# Antibody Fv variants against a thioredoxin domain-containing protein

The target is a thioredoxin domain-containing protein from Bacillales.

Target sequence: MQAPQFQLKEMSSGVEWSLEQLKGKPVLLTFWASWCPDSSADLVQKNRFYEQMNVDSPLQFVTINVTGRERREEDPEMYVENNNYRFPVLQDEGVDTYRRYKCEGVPSTFIIDEQGDIVAQYGDKASFIDIMQSLQKVNSI

Starting Fv, numbered sequentially along each chain: VH: EVTLKESGPALVKPTQTLTLTCTFSGFSVTDFVFLAGWIRQPPGKALEWLANINYNDRKDYNPSLKNRLTISKDTSKNQVVLTMTNMDPVDTATYYCASLIMGIPDVWGQGTMVTVSS VL: DIQMTQSPSSLSASVGDRVTITCLASEDIDGELAWYQQKPGKAPKLLIYAADDLHSGVPSRFSGSGSGTDYTLTISSLQPEDFATYYCQQYHALPYTFGGGTKVEIK

Predicted structure:
């Protein structure tokens, strides 16, 4: 199933990112909200992974803050700053991208292959190790 | 599924060089999430991390053993290789290879016993 | 090097008992701690990572807790297959280091 397209602004730079620009490389995509404890636990693990990634890694590590699920407009930026997160943060248009990906909550994680197809998705109960094992399988084929 | 298998058991004399291989099945040593390493366990004692290597050939060694250890990949055989010089009876242990995720050995080989004696 | 001090070194318990094993790090490891179970002649098996995250396929009677330097593995109701040696491991900094182990034996 081909991943829904998006064109969203990156939080810190204001530069627009699109899924089309990421085509040709595998994508790990995470939807999150600043108030959610499960999102926070997941993002800590993912940020540690992101910081350890080699700069030459083909993996595109991208997150989307579900702005329509936030309490206040300023909360996501403050949250990212307070936790010193270094990964890319794209800002959803309310819940538009969240709904097009058919997320059932936060966090939601998608693995998108080099052709732009969703090859795995995970809800809030999946562990980070399970997600990484799934990446191993995709890249082995 | 990912499986790992160390080369068979070895009897090594003091001062000799140990070479161990770990063969990966179901996972490529060139995969961008590849991280593997070696851990040893002397009989009845705690585990000791030795070295790891990633897909881009970044290597990390236990500082207490760094002058004795070399880790490498053989991409043609889908293997990781550990070489340890100047073996001593205190190095007698079971040696495990492992696949790691963020420093956590997630998948382990069965282990191979290395005995150092004259 | 970060030293991991595990206690007790051994304990005897009966099926159904609650078992608690502790692991003390020589410095703050920010929750980057894993727990392993090892049976004789076998490789260790991952139980818990990130101090309290249960690895896939591990029974829910296993739980982890702790922060900073102090960490705990709990088995809420010991089963016959749980008699083994348990190790903690920090992955906060290189070199990765393991605790000395806790042997859980049948009383």

All structures and binding outcomes described here are computational predictions, and none comes from an assay.

## CDR-H3 and the surrounding contacts

Round 1 applies VH I101->L/VL D30->Y to the starting Fv, the initial working design. VH I101, in CDR-H3, rests against target I129 and M132, while VL D30, in CDR-L1, holds target R48 through a salt bridge and a backbone hydrogen bond. Predicted binding is weaker, and both mutations are dropped. The variant cannot be placed reliably, so its contacts are unknown. Either the shifted branch of leucine or the loss of the negative charge could be responsible.

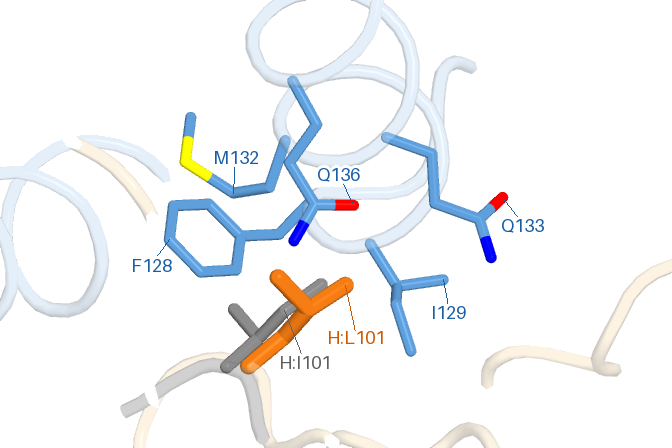
VH I101->L near target I129 and M132, with the old side chain in gray, the new one in orange and target residues in blue. Throughout, dashed lines are the polar contacts of just the one model drawn; only those that persist from model to model count as bonds in the text.

Round 2 tests VH F32->H/VH I101->L. VH F32, in CDR-H1, lies against target loop residues P26, P58, L59 and N139, and VH I101 meets target I129 and M132. Predicted affinity decreases, leaving the working design unchanged. Again no dependable complex emerges. The leucine shared by both rounds suggests that isoleucine's shape matters at VH 101, although the mutation is not isolated and a polar histidine may also suit its largely nonpolar patch poorly.

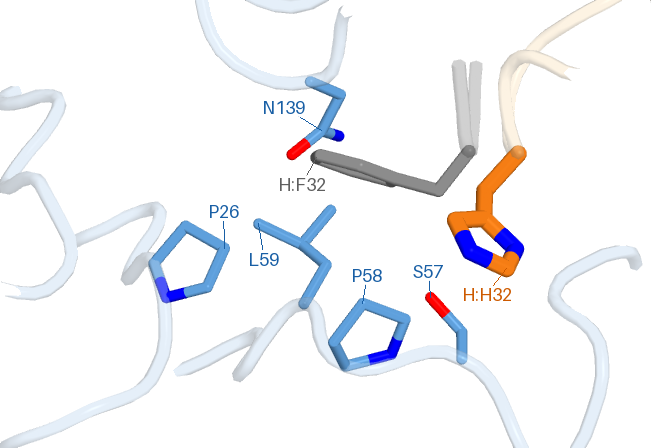
VH F32->H beside target P26, P58, L59 and N139.

In round 3 the mutations are VH N56->A/VL Y49->F. VH N56, in CDR-H2, only grazes target N54 and D56. The framework residue VL Y49 contacts target S127 and I129 and hydrogen-bonds to the backbone of target F128. The pair is predicted to be helpful and enters the working design. VL F49 gives up the hydrogen bond but keeps the packing, VH A56 brushes target N54, and VH N54 gains a hydrogen bond to target N54. The smaller alanine may let CDR-H2 settle, or phenylalanine may better suit nonpolar target I129, but neither can be credited alone.

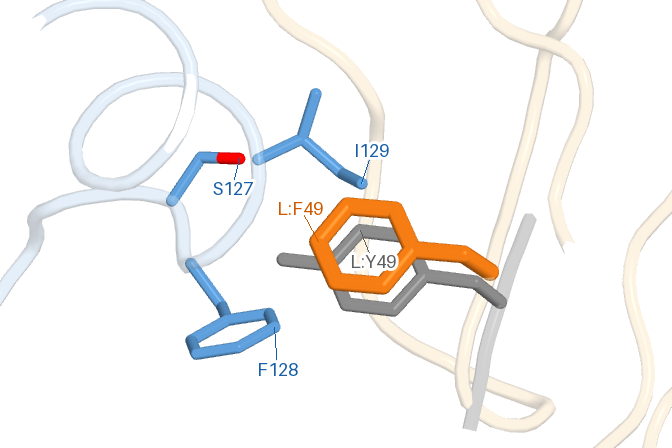
VL Y49->F with target S127, F128 and I129.

## The patch around target F49 and F128 and its rim

Round 4 introduces VH F32->L/VH M102->F. VH F32 covers target P26, P58, L59 and N139, while VH M102, in CDR-H3, sits among target helix residues R48, F49, Q52 and F128. Predicted affinity is far lower, and the pair is discarded. With no trustworthy structure, the cause is open: a rigid ring may not fit where flexible methionine does, and the leucine in CDR-H1 may contribute.

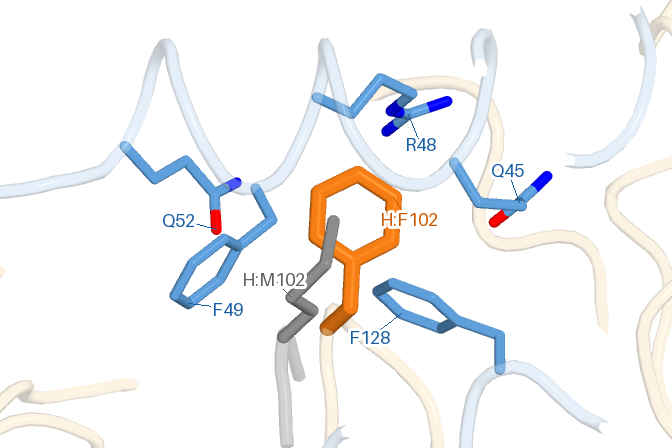
VH M102->F among target R48, F49, Q52 and F128.

Round 5 makes the single mutation VH M102->L, replacing the same methionine against target R48, F49, Q52 and F128. Predicted binding is stronger, so leucine is carried forward. It contacts target Q45, R48, F49 and F128. Elsewhere, VH V33 now reaches target F49 and VH A56 settles against target N54. Leucine probably fits this aromatic surface well while giving up less conformational freedom than methionine.

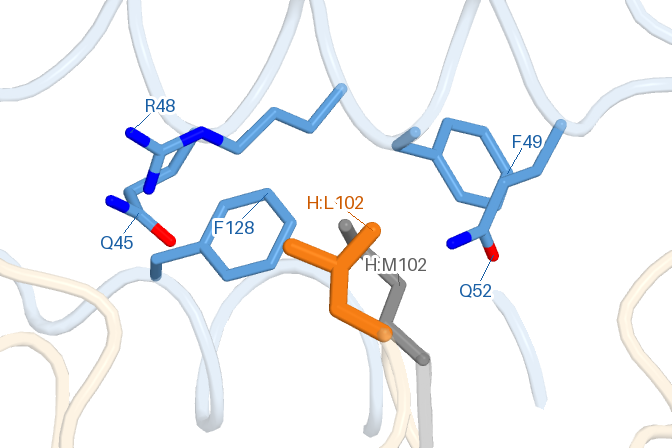
VH M102->L with target Q45, R48, F49 and F128.

Round 6, VH L102->K, puts a positive charge where leucine meets target Q45, R48, F49 and F128. The mutation is predicted to be very harmful, and leucine stays. No binding geometry can be assigned with confidence. A plausible reason is the cost of burying an ammonium group beside phenylalanine rings and near the like charge of target R48.

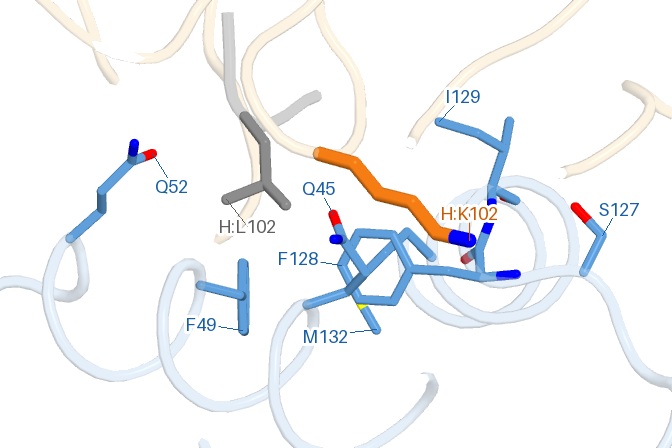
VH L102->K, laid onto the earlier design's pose, near target Q45, F49, Q52 and F128.

Round 7 adds a hydroxyl at the rim with VH A56->S, where alanine leans on target N54. Predicted affinity is essentially unchanged, and the working design keeps alanine. Serine hydrogen-bonds to target N54, but VH V33 loses its contact with target F49. These changes may cancel, or the new bond may be worth little more than the bonds to water it replaces.

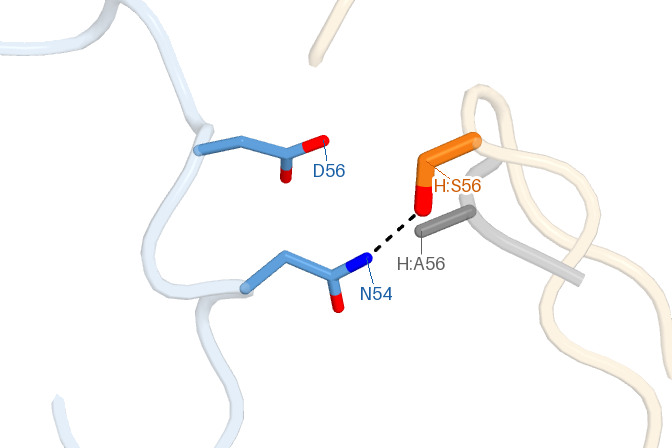
VH A56->S next to target N54 and D56.

Round 8 combines VH L102->V/VL D30->Y. The leucine touches target Q45, R48, F49 and F128, and the aspartate makes its salt bridge and backbone hydrogen bond with target R48. Together the mutations are predicted to be harmless, though they bring no gain and are not retained. Valine meets target R48, F49, Q52 and F128, whereas tyrosine finds no lasting partner. A smaller branched hydrocarbon thus appears acceptable at VH 102. VL D30 seems dispensable here, perhaps because VL E32 also pairs with target R48, which adds to the suspicion on VH I101->L in round 1.

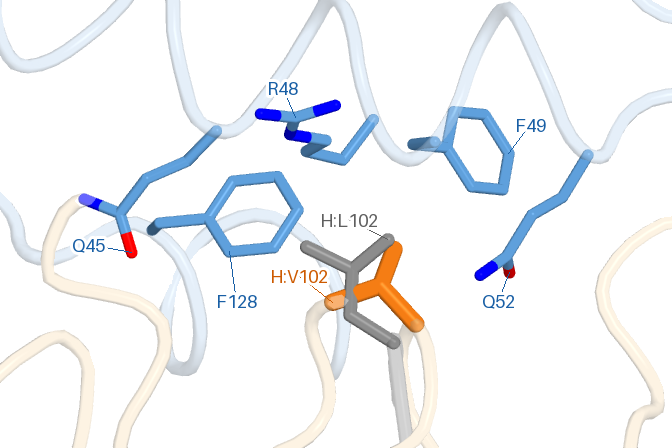
VH L102->V facing target R48, F49, Q52 and F128.

Round 9 tries VH L102->D, exchanging the leucine against target Q45, R48, F49 and F128 for an acid of similar outline. Predicted affinity decreases sharply, and the mutation is rejected. The complex is too uncertain to show contacts. Any attraction to target R48 apparently fails to repay the removal of water from a carboxylate. Taken with lysine, this points to a site that disfavors either charge.

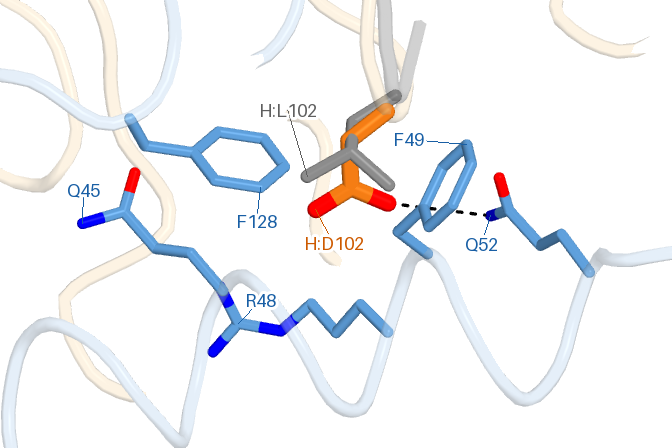
VH L102->D amid target Q45, R48, F49 and F128.

## The VH loops across the target's face

Round 10 converts an acid to its amide with VH D31->N. This CDR-H1 aspartate makes only glancing contact with target Q136 and N139. Predicted binding is much stronger, and asparagine joins the working design. It lies against target Q136 and hydrogen-bonds to the backbone of target Q136 and V138, while VH F32 gains contact with target V138. The likely explanation is that the end of a helix exposes backbone carbonyls, which repel a carboxylate but accept hydrogen bonds from an amide of nearly the same size.

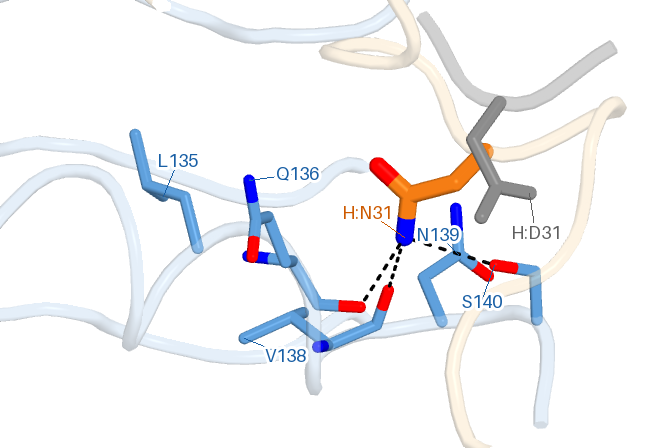
VH D31->N alongside target Q136, V138 and N139.

In round 11, VH Y55->T removes a CDR-H2 ring that rests on target N54 and S57. There is little change in predicted binding, so tyrosine remains. Threonine only skims target N54, suggesting that the ring's contacts with this polar loop contribute little.

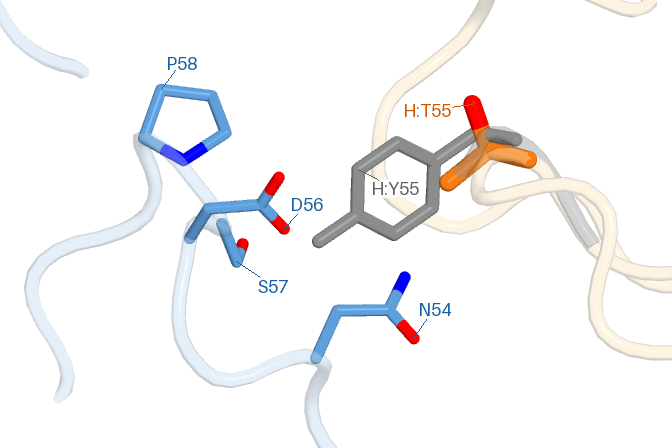
VH Y55->T near target N54, D56, S57 and P58.

Round 12 examines VH L102->I. In the current working design, leucine contacts target R48, F49, Q52 and F128. Predicted affinity holds about level, and leucine is kept. Isoleucine touches the same residues, although VL D30 loses its salt bridge and backbone hydrogen bond to target R48. As in round 8, the site seems to accept different aliphatic shapes, and the VL D30 interactions appear secondary.

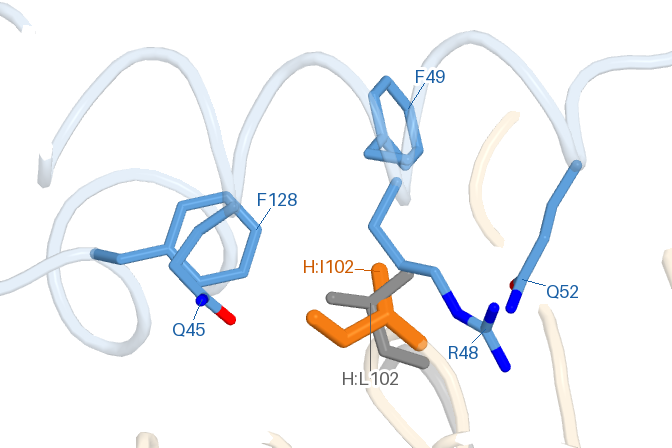
VH L102->I against target R48, F49, Q52 and F128.

Round 13 makes VH F32->P, at a phenylalanine that now spans target P26, P58, L59, L135, V138 and N139. The exchange is predicted to be harmless, but offers no advantage and is not adopted. Proline retains only target P58 and L59, while VH N31 gains a hydrogen bond to the backbone of target L135. Proline may shape the loop in a way that suits VH N31 and offsets the lost packing. In this background, at least, an aromatic ring appears unnecessary.

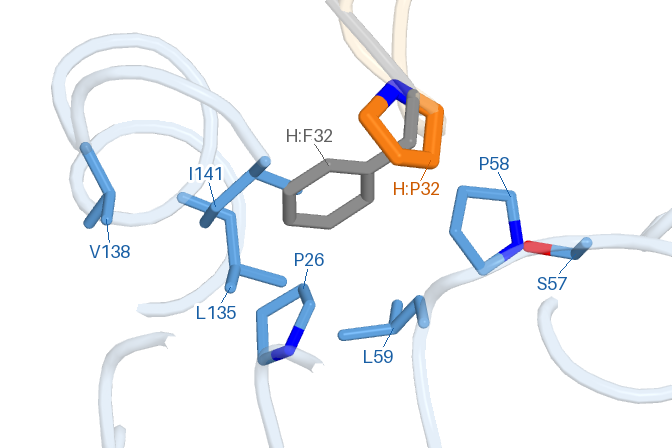
VH F32->P with target P26, P58, L59, L135 and V138.

## Around the target's C-terminal segment

Round 14 alters CDR-H1 with VH S28->Q/VH N31->Y. The serine scarcely reaches target S140, whereas the asparagine rests on target Q136 and bonds to the backbone of target Q136 and V138. Predicted binding is far weaker, and neither mutation is kept. Glutamine makes no stable contact, tyrosine lies against target N139 without the backbone bonds, and VH F32 loses target L135. Loss of the amide is the likeliest cause, given round 10, although a contribution from glutamine cannot be excluded.

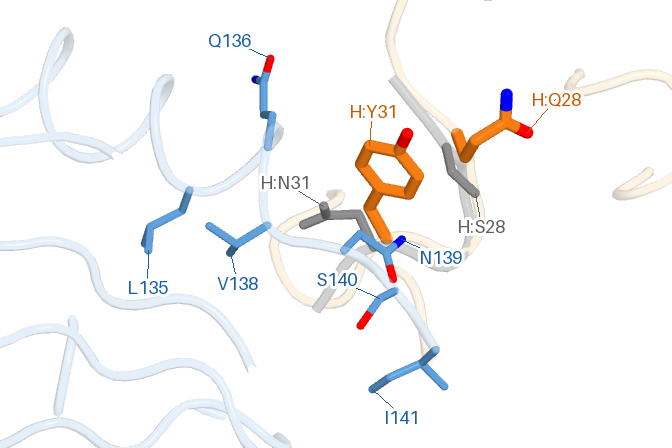
VH S28->Q/VH N31->Y beside target Q136, V138, N139 and S140.

Round 15 enlarges a residue at the base of CDR-H3 with VH S99->I, where serine lightly touches target Q136. Predicted affinity is about the same, and serine stays. Isoleucine makes equally marginal contact, so its extra nonpolar surface probably goes unused. VL D30 also loses its backbone hydrogen bond to target R48, a change the local contacts do not explain.

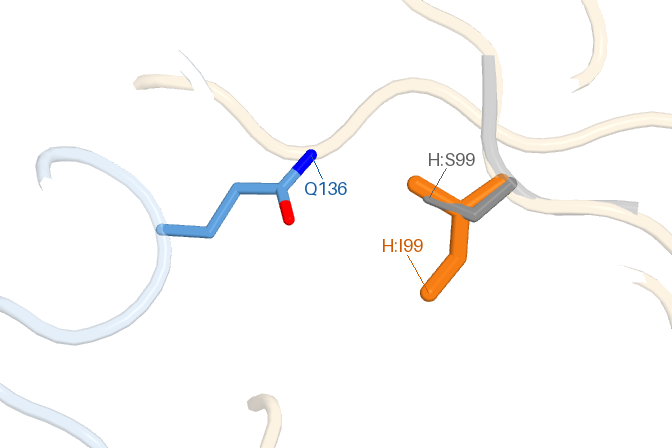
VH S99->I near target Q136.

Round 16 tests VH G26->F, at a CDR-H1 glycine with no persistent target contact. The mutation is predicted to be neutral, and the working design stands. Phenylalanine also fails to engage the target, presumably because this position lies outside the interface.

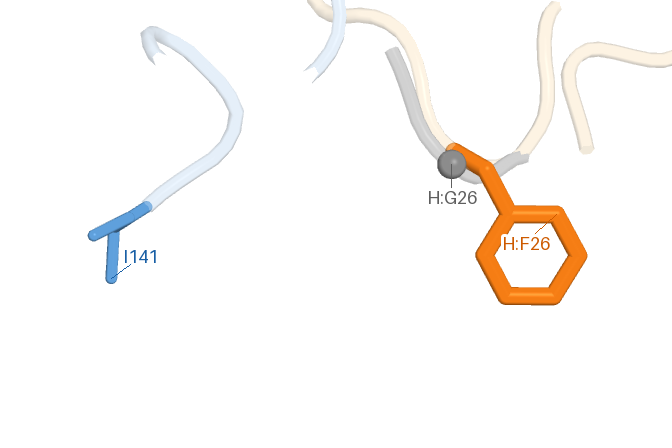
VH G26->F shown with target I141.

## The interface as a whole

The best design is the working design from round 10, carrying VH D31->N/VH N56->A/VH M102->L/VL Y49->F. Its predicted affinity is far higher than that of the starting Fv, and its interface is modelled with confidence.

Final sequence: VH: EVTLKESGPALVKPTQTLTLTCTFSGFSVTNFVFLAGWIRQPPGKALEWLANINYADRKDYNPSLKNRLTISKDTSKNQVVLTMTNMDPVDTATYYCASLILGIPDVWGQGTMVTVSS VL: DIQMTQSPSSLSASVGDRVTITCLASEDIDGELAWYQQKPGKAPKLLIFAADDLHSGVPSRFSGSGSGTDYTLTISSLQPEDFATYYCQQYHALPYTFGGGTKVEIK

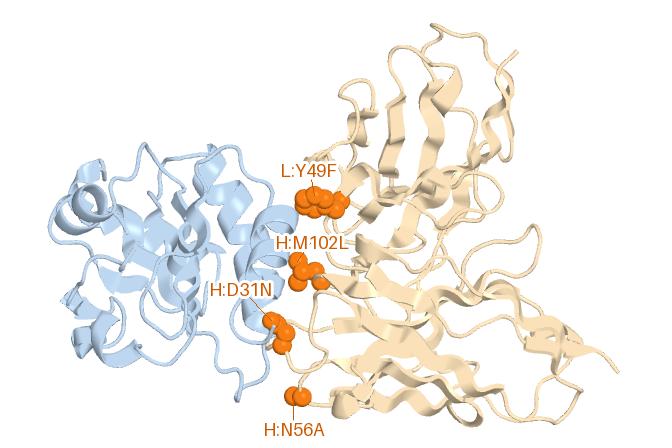
The whole final complex, with the target in pale blue, the binder in pale orange and side chains that differ from the start as orange spheres.

The predictions most clearly favor asparagine at VH 31, bonding to the backbone of target Q136 and V138, and a branched aliphatic residue at VH 102, against target F49 and F128. Leucine serves at VH 102, isoleucine is comparable, and valine, tested only in a pair, appears tolerated. Less directly, they favor keeping isoleucine at VH 101 against target F128, I129 and M132. At VH 32, either phenylalanine or proline can cover target P58 and L59, and VH A56 and VL F49 are favored as a pair.

Untested positions complete the modelled interface, including VH F27 and VH V33 on target Q136, VH D106 bonded to target Q133, and VL E32 paired with target R48. The substitutions tried at VH 26, 55 and 99 change predicted binding little. What the predictions disfavor is a charge of either sign at VH 102 and aspartate at VH 31. On the weaker evidence of paired mutations, they also argue against leucine at VH 101 and a bulky aromatic ring at VH 31 or VH 102.